The target was a conjugal transfer protein from Bacillota. Its binding site spanned helices and a loop, and mixed acidic side chains with aromatic and aliphatic ones.

Target sequence: MKELRVCMESALPDKEVKKAWFTLPIDEVDVFEKLGVDVENDEYRIIETDVPFKTDIKENTSIWRLNDLFYTFLALPHFMQLDCELLLERLPSLDLLHAYHNAIHFYEGAISMIEVARRKMIEYNSVSEEAIHYMDLEKFAGYLEENGRFLKTEHGIYQLP

Starting design, an 86-residue helical minibinder: MLEELKKLYEEIKENIASMTREKLQELIEKFAPLREEYKRTGGLEKWSREELIVYYRIRSVLRGLQSAPSDSIFAVVVQQFAENLN

A model of the two together, with the target as the first chain:
Amino acid sequence: MKELRVCMESALPDKEVKKAWFTLPIDEVDVFEKLGVDVENDEYRIIETDVPFKTDIKENTSIWRLNDLFYTFLALPHFMQLDCELLLERLPSLDLLHAYHNAIHFYEGAISMIEVARRKMIEYNSVSEEAIHYMDLEKFAGYLEENGRFLKTEHGIYQLP
Amino acid sequence: MLEELKKLYEEIKENIASMTREKLQELIEKFAPLREEYKRTGGLEKWSREELIVYYRIRSVLRGLQSAPSDSIFAVVVQQFAENLN
């Protein structure tokens, strides 16, 4: 797994601004050593991020919230961790992605909606592979795309609830 | 103060792998007088580096466990701390 990092700066009044990168989950001791701040009592801010859930992070997000986001990310299935940034273009937050992750179906390796349609007929409608030849899968794929929420990635296609 | 901090940190380490929300609340209550002493004595500017490190580590573990929004995320946090503390 790629290291997830944020850059933070001290915001202490009348003191020199210090900046450093921190790997998630953030260690309070490391923050104290690098920035000289007590995270409960002193001001700090996030100025840059290297994480797949950057839209969930604001300048004033606490290290506690950053670590919660990291643990929520770790609780996702690995294929959703890989596609997390893309999934968050469709879902409004990491918390919601995690809350709904069991309702998301992943068609691993699928490169087209025709393949999704094929898998749906075999898996959910019990259509035999022999009978597939008599079906208009292009029309069914079109129906699915118009009536469902699908996300295409390099790893496959997600069906969102 | 350092001795009291170390004693509590050792209790946390001993209990982390089997942590429950009930035990967590007990540890939070044990930590409360140390938090009050930190505030009363000027904390960051008055405590030794060793005291600050142990204090911040206790605070991080307890707050991280307390803030977990679900049992599944609580289990992830427990596993992370169990690996890092021991």

Every structure and outcome here was predicted computationally, and none has been tested in the laboratory. Each variant made one change in the binder and was compared with the best design so far, initially the starting design.

## Variant 1: R63E

R63, in the binder's third helix, formed a salt bridge with target E40 and lay against target W64. With glutamate in its place, the design was expected to be a much weaker binder. No reliable bound arrangement emerged, plausibly because the reversed charge was repelled by this acidic surface.

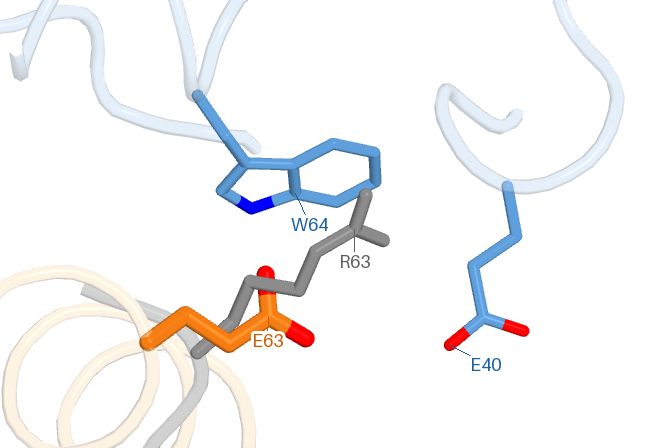
R63E is shown with target E40 and W64, with the old side chain in gray, the new one in orange and target residues in blue. The close-ups each come from a single predicted structure, whose polar contacts are dashed; the text follows the consensus of the predictions, so the two can differ.

## Variant 2: R49E

Earlier in the same helix, glutamate replaced R49, the salt-bridge partner of target E33. A weaker binder was expected. E49 sat close to E33, which probably turned an attraction into a repulsion.

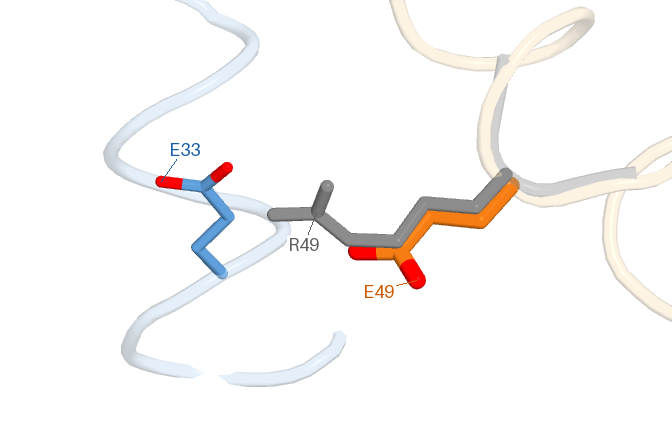
R49E beside target E33.

## Variant 3: Y56L

Y56, in the third helix, rested against target E28, V29, F32 and D38 before it became leucine. Predicted binding was about the same, and the change was not kept. Leucine reached only V29, suggesting that the ring's wider coverage added little net benefit.

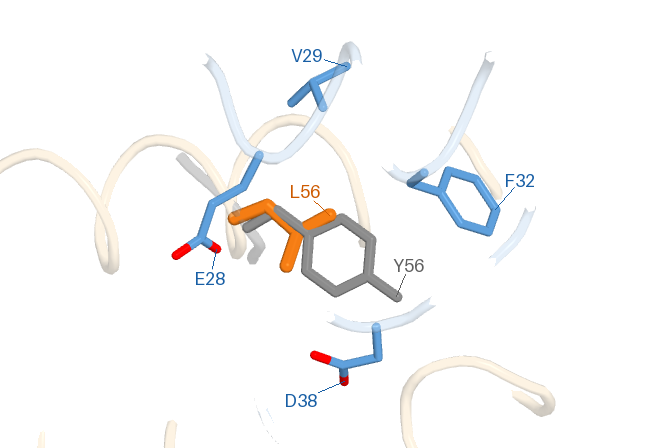
Y56L with target E28, V29, F32 and D38.

## Variant 4: Y38K

The binder's Y38, in the second helix, lay against target D38 and hydrogen-bonded to it. The lysine variant was expected to be a weaker binder. K38 made salt bridges with target D38 and E40, but among other shifts, binder R59 lost its own bridge to D38. The new charge may have competed for partners that were already engaged.

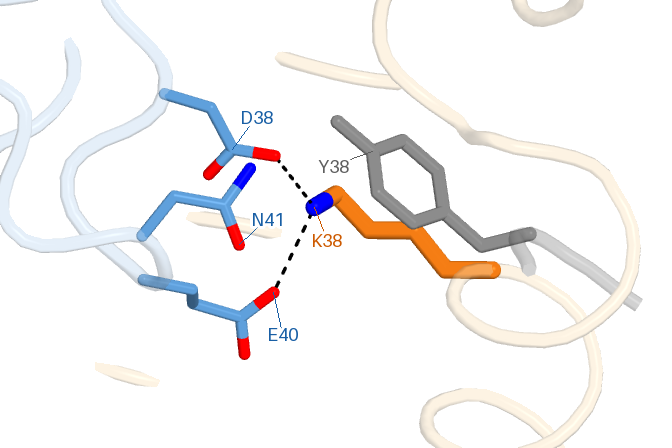
Y38K near target D38, E40 and N41.

## Variant 5: I53E

Glutamate replaced I53, a third-helix residue in contact with target V29. The expectation was a far weaker binder. E53 still touched V29 but lay near target E33, so it likely paid both for putting a charge against a nonpolar side chain and for approaching another acid.

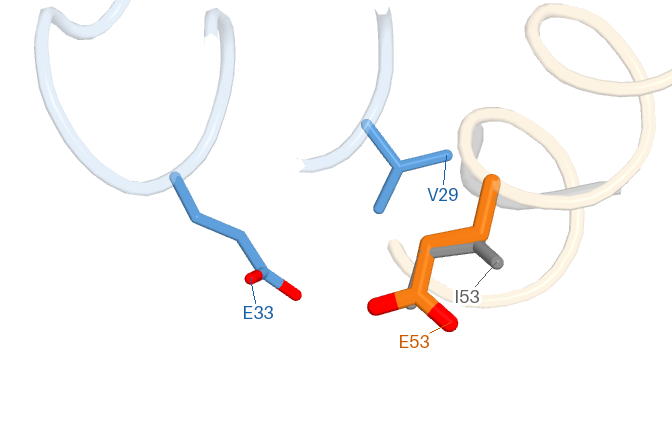
I53E with target V29 and E33.

## Variant 6: Y38R

Binder Y38, with its hydrogen bond to target D38, was next changed to arginine. This variant was expected to bind more weakly. Like lysine, arginine paired with target D38 and E40 while binder R59 lost its bridge to D38; binder S60 also lost a hydrogen bond to target E28. Both results suggested that a new salt bridge can disturb more than it adds.

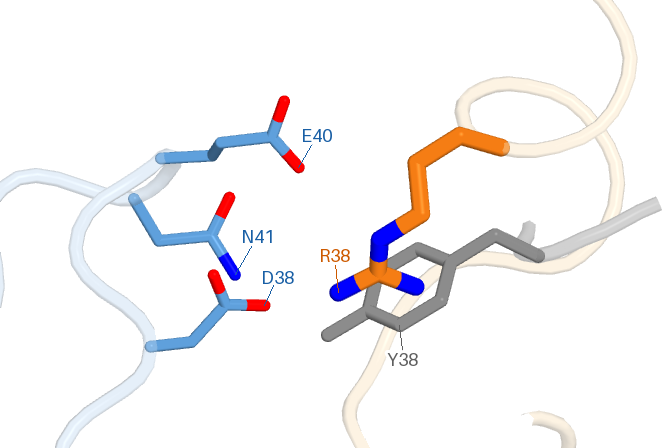
Y38R near target D38, E40 and N41.

## Variant 7: V76Y

V76, in the fourth helix, nestled against target Y71, L74 and A75. Tyrosine there was expected to make a weaker binder. It touched the same residues, but binder Q80 lost contact with target L74, and binder L52 with target F32. Although other contacts appeared, the bulkier ring may have nudged the binder into a poorer fit.

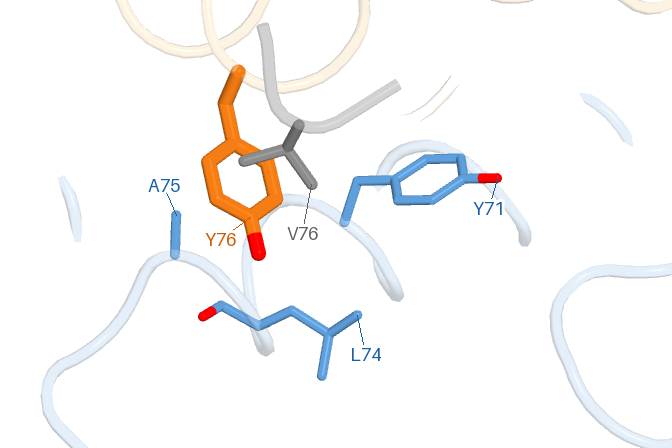
V76Y with target Y71, L74 and A75.

## Variant 8: L44F

L44, in the loop between the second and third helices, touched target F32 and was changed to phenylalanine. The result was expected to be a much stronger binder and became the best design so far. F44 kept the F32 contact and also reached target V37 and D38. Its broad ring probably buried more surface than leucine could.

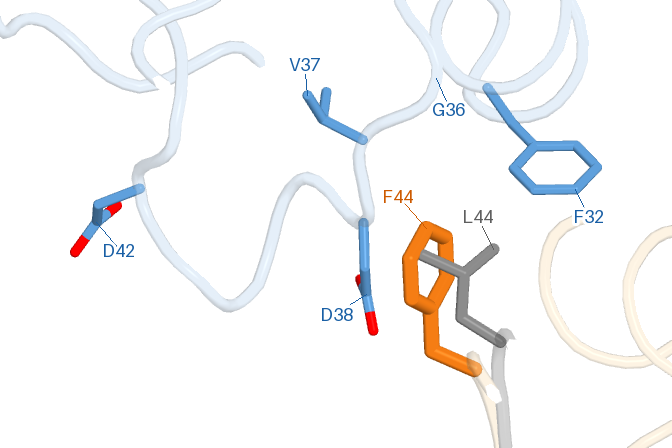
L44F among target F32, G36, V37, D38 and D42.

## Variant 9: V76S

With F44 carried forward, serine replaced V76 opposite target Y71, L74 and A75. Predicted binding fell sharply. Serine made no lasting contact, and losses elsewhere included the hydrogen bond from binder S67 to target D68. A small polar side chain probably left this hydrophobic patch uncovered and let the binder shift.

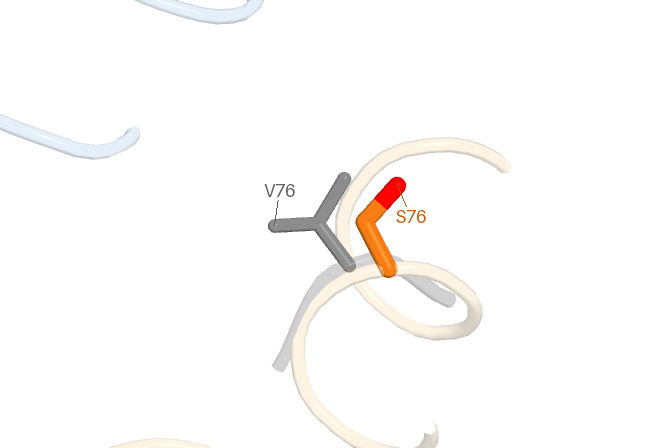
V76S, with the old binder laid onto the new pose and no target residue near enough to draw.

## Variant 10: S67K

S67, in the third helix, hydrogen-bonded to target D68. Changing it to lysine was expected to give a much weaker binder. Despite their opposite charges, K67 only grazed D68. Lysine was perhaps too long to place its charged tip where the short serine had held its hydroxyl.

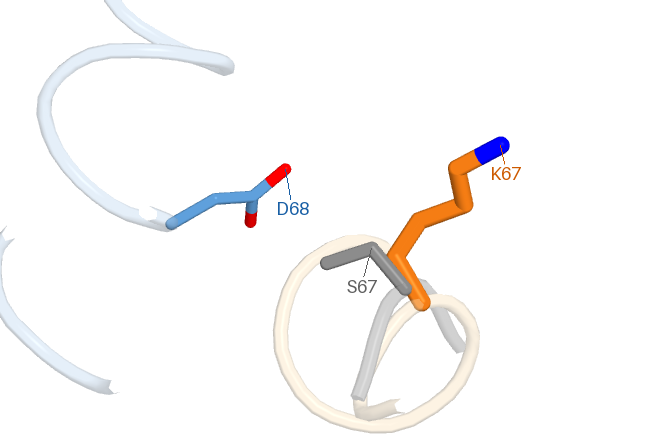
S67K beside target D68.

## Variant 11: R35K

Lysine replaced R35, which reached from the second helix to form a salt bridge with target E40. The variant was expected to bind about equally well and was not adopted. K35 had no persistent contact with the target, so that bridge appeared dispensable.

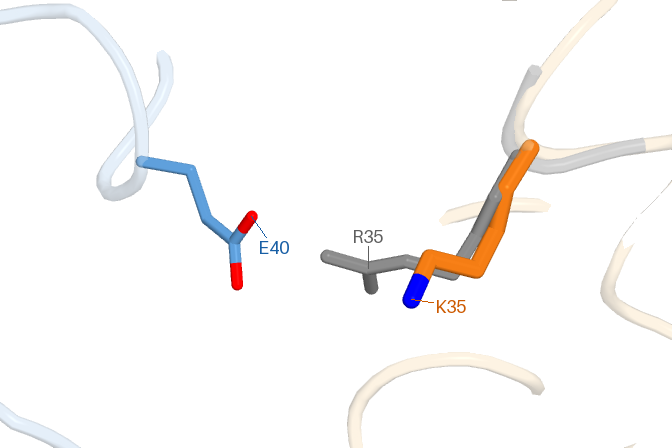
R35K and target E40.

## Variant 12: R49I

R49, still paired with target E33, was changed to isoleucine. The design was expected to be a weaker binder. I49 found no stable partner on the target. Since both an acid and a nonpolar residue had fared worse here, the salt bridge itself seemed useful.

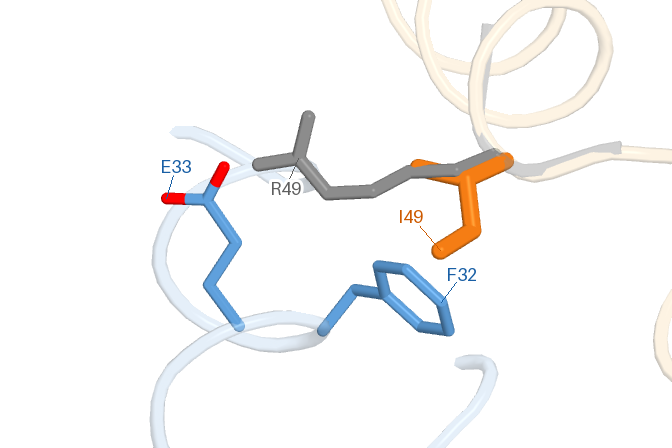
R49I with target F32 and E33.

## Variant 13: G64A

G64, in the third helix, had no consistent contact with the target. The alanine variant was expected to be a stronger binder, so A64 joined F44 in the best design so far. The added methyl group only brushed target Y71, while binder S72 gained a hydrogen bond to target H98. Alanine favors helices more than glycine does, so the gain may have come partly from a steadier helix.

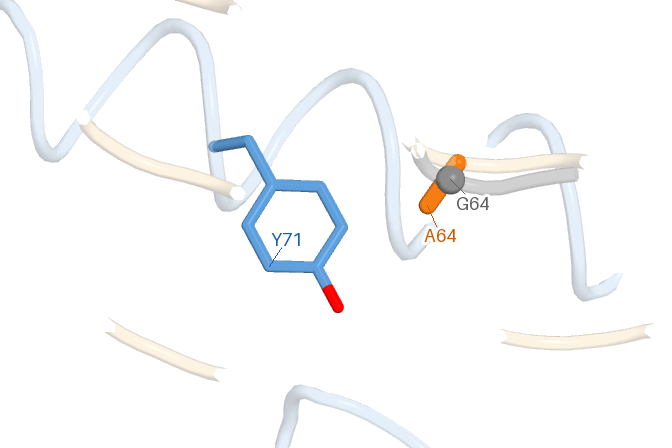
G64A near target Y71.

## Variant 14: Y56F

Phenylalanine replaced Y56, removing the hydroxyl from a side chain that touched target E28, V29, F32 and D38. Expected binding hardly moved, and tyrosine stayed. F56 retained only E28 and F32, and binder S72 lost its hydrogen bond to target H98. As with leucine, the position seemed tolerant of a smaller hydrophobic side chain.

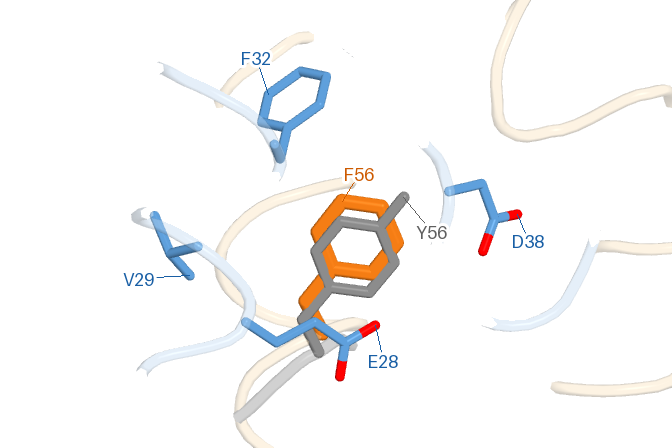
Y56F with target E28, V29, F32 and D38.

## Variant 15: F44L

F44, lying against target F32, V37 and D38, was returned to leucine. A weaker binder was expected, so phenylalanine remained. Leucine again reached only F32, supporting the idea that the ring's extra reach mattered.

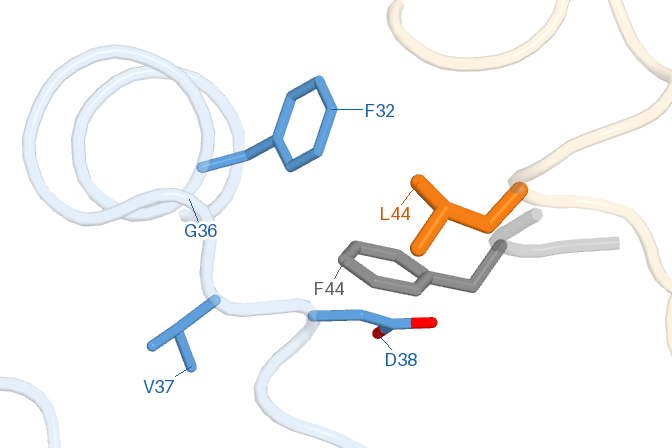
F44L among target F32, G36, V37 and D38.

## Variant 16: I73H

In the fourth helix, I73 contacted target Y71, T72 and H98. With histidine there, the design was expected to be a far weaker binder. H73 stayed against T72 and H98 and hydrogen-bonded to T72, but it lost Y71, and the bond from binder S72 to H98 disappeared. The new polar contact apparently could not replace isoleucine's nonpolar fit.

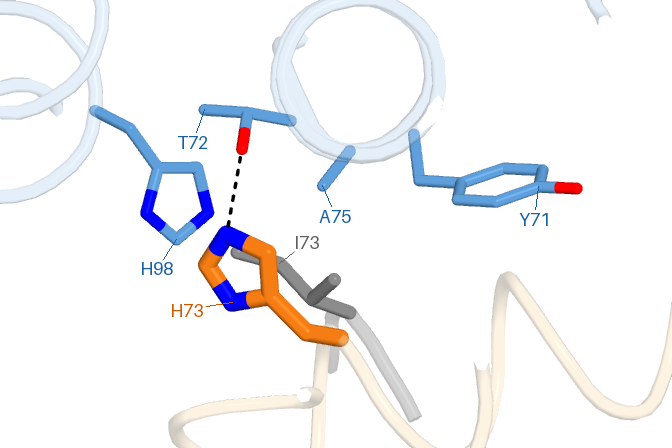
I73H with target Y71, T72, A75 and H98.

## Variant 17: R63F

Phenylalanine replaced R63, whose only steady partner by this stage was target W64. This was expected to produce a much weaker binder. The ring scarcely reached W64, and binder R59 lost both its W64 contact and its bridge to target D38. Together with R63E, this suggested that arginine's length and positive charge suited a tryptophan bordered by acids.

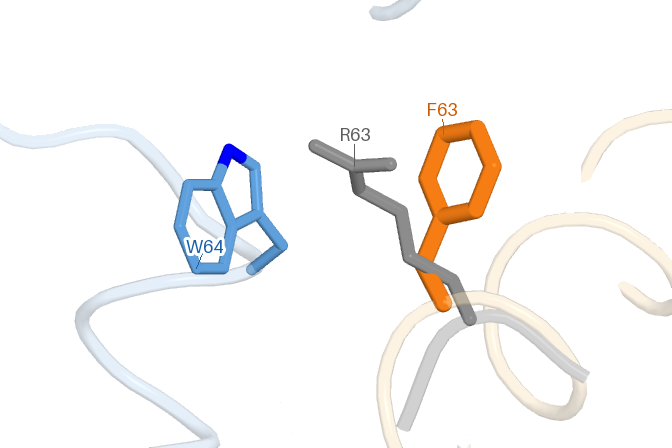
R63F beside target W64.

## The best design

The best design overall carried L44F and G64A. It was expected to be a much stronger binder than the starting design, and its interface was predicted with confidence.

Final sequence: MLEELKKLYEEIKENIASMTREKLQELIEKFAPLREEYKRTGGFEKWSREELIVYYRIRSVLRALQSAPSDSIFAVVVQQFAENLN

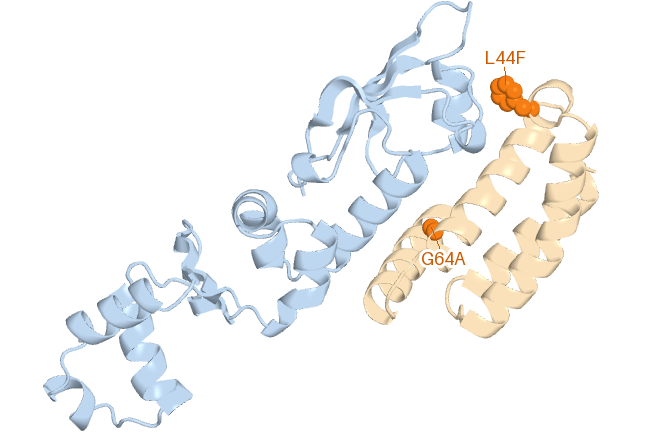
The whole final complex, with the target in pale blue, the binder in pale orange and the side chains changed by L44F and G64A as orange spheres.

## What this target wants

The predictions favored well-fitted nonpolar side chains on two target patches. Around target V29, F32 and V37, they preferred an aromatic ring at binder position 44 and isoleucine over an acid at 53. Around target Y71, L74 and A75, they preferred isoleucine at 73 and a compact valine at 76, where both a larger and a smaller, polar residue fared worse. Binder L52, V77 and Q80 also lined these patches but were never varied.

Facing the target's acids, the predictions favored arginine at binder positions 49 and 63, and neutral hydrogen-bond donors at 38 (tyrosine) and 67 (serine). Binder R59 bridged target E28, D38 and E40, though its contribution was not tested directly. Alanine was preferred to glycine at 64, while 35 tolerated lysine and 56 tolerated leucine or phenylalanine.

The predictions argued against acids at binder positions 49, 53 and 63, and against polar replacements at 73 and 76. They also disfavored extra positive charge at 38 and 67: even on an acidic surface, a basic side chain seemed to help only where it fitted without disturbing its neighbors.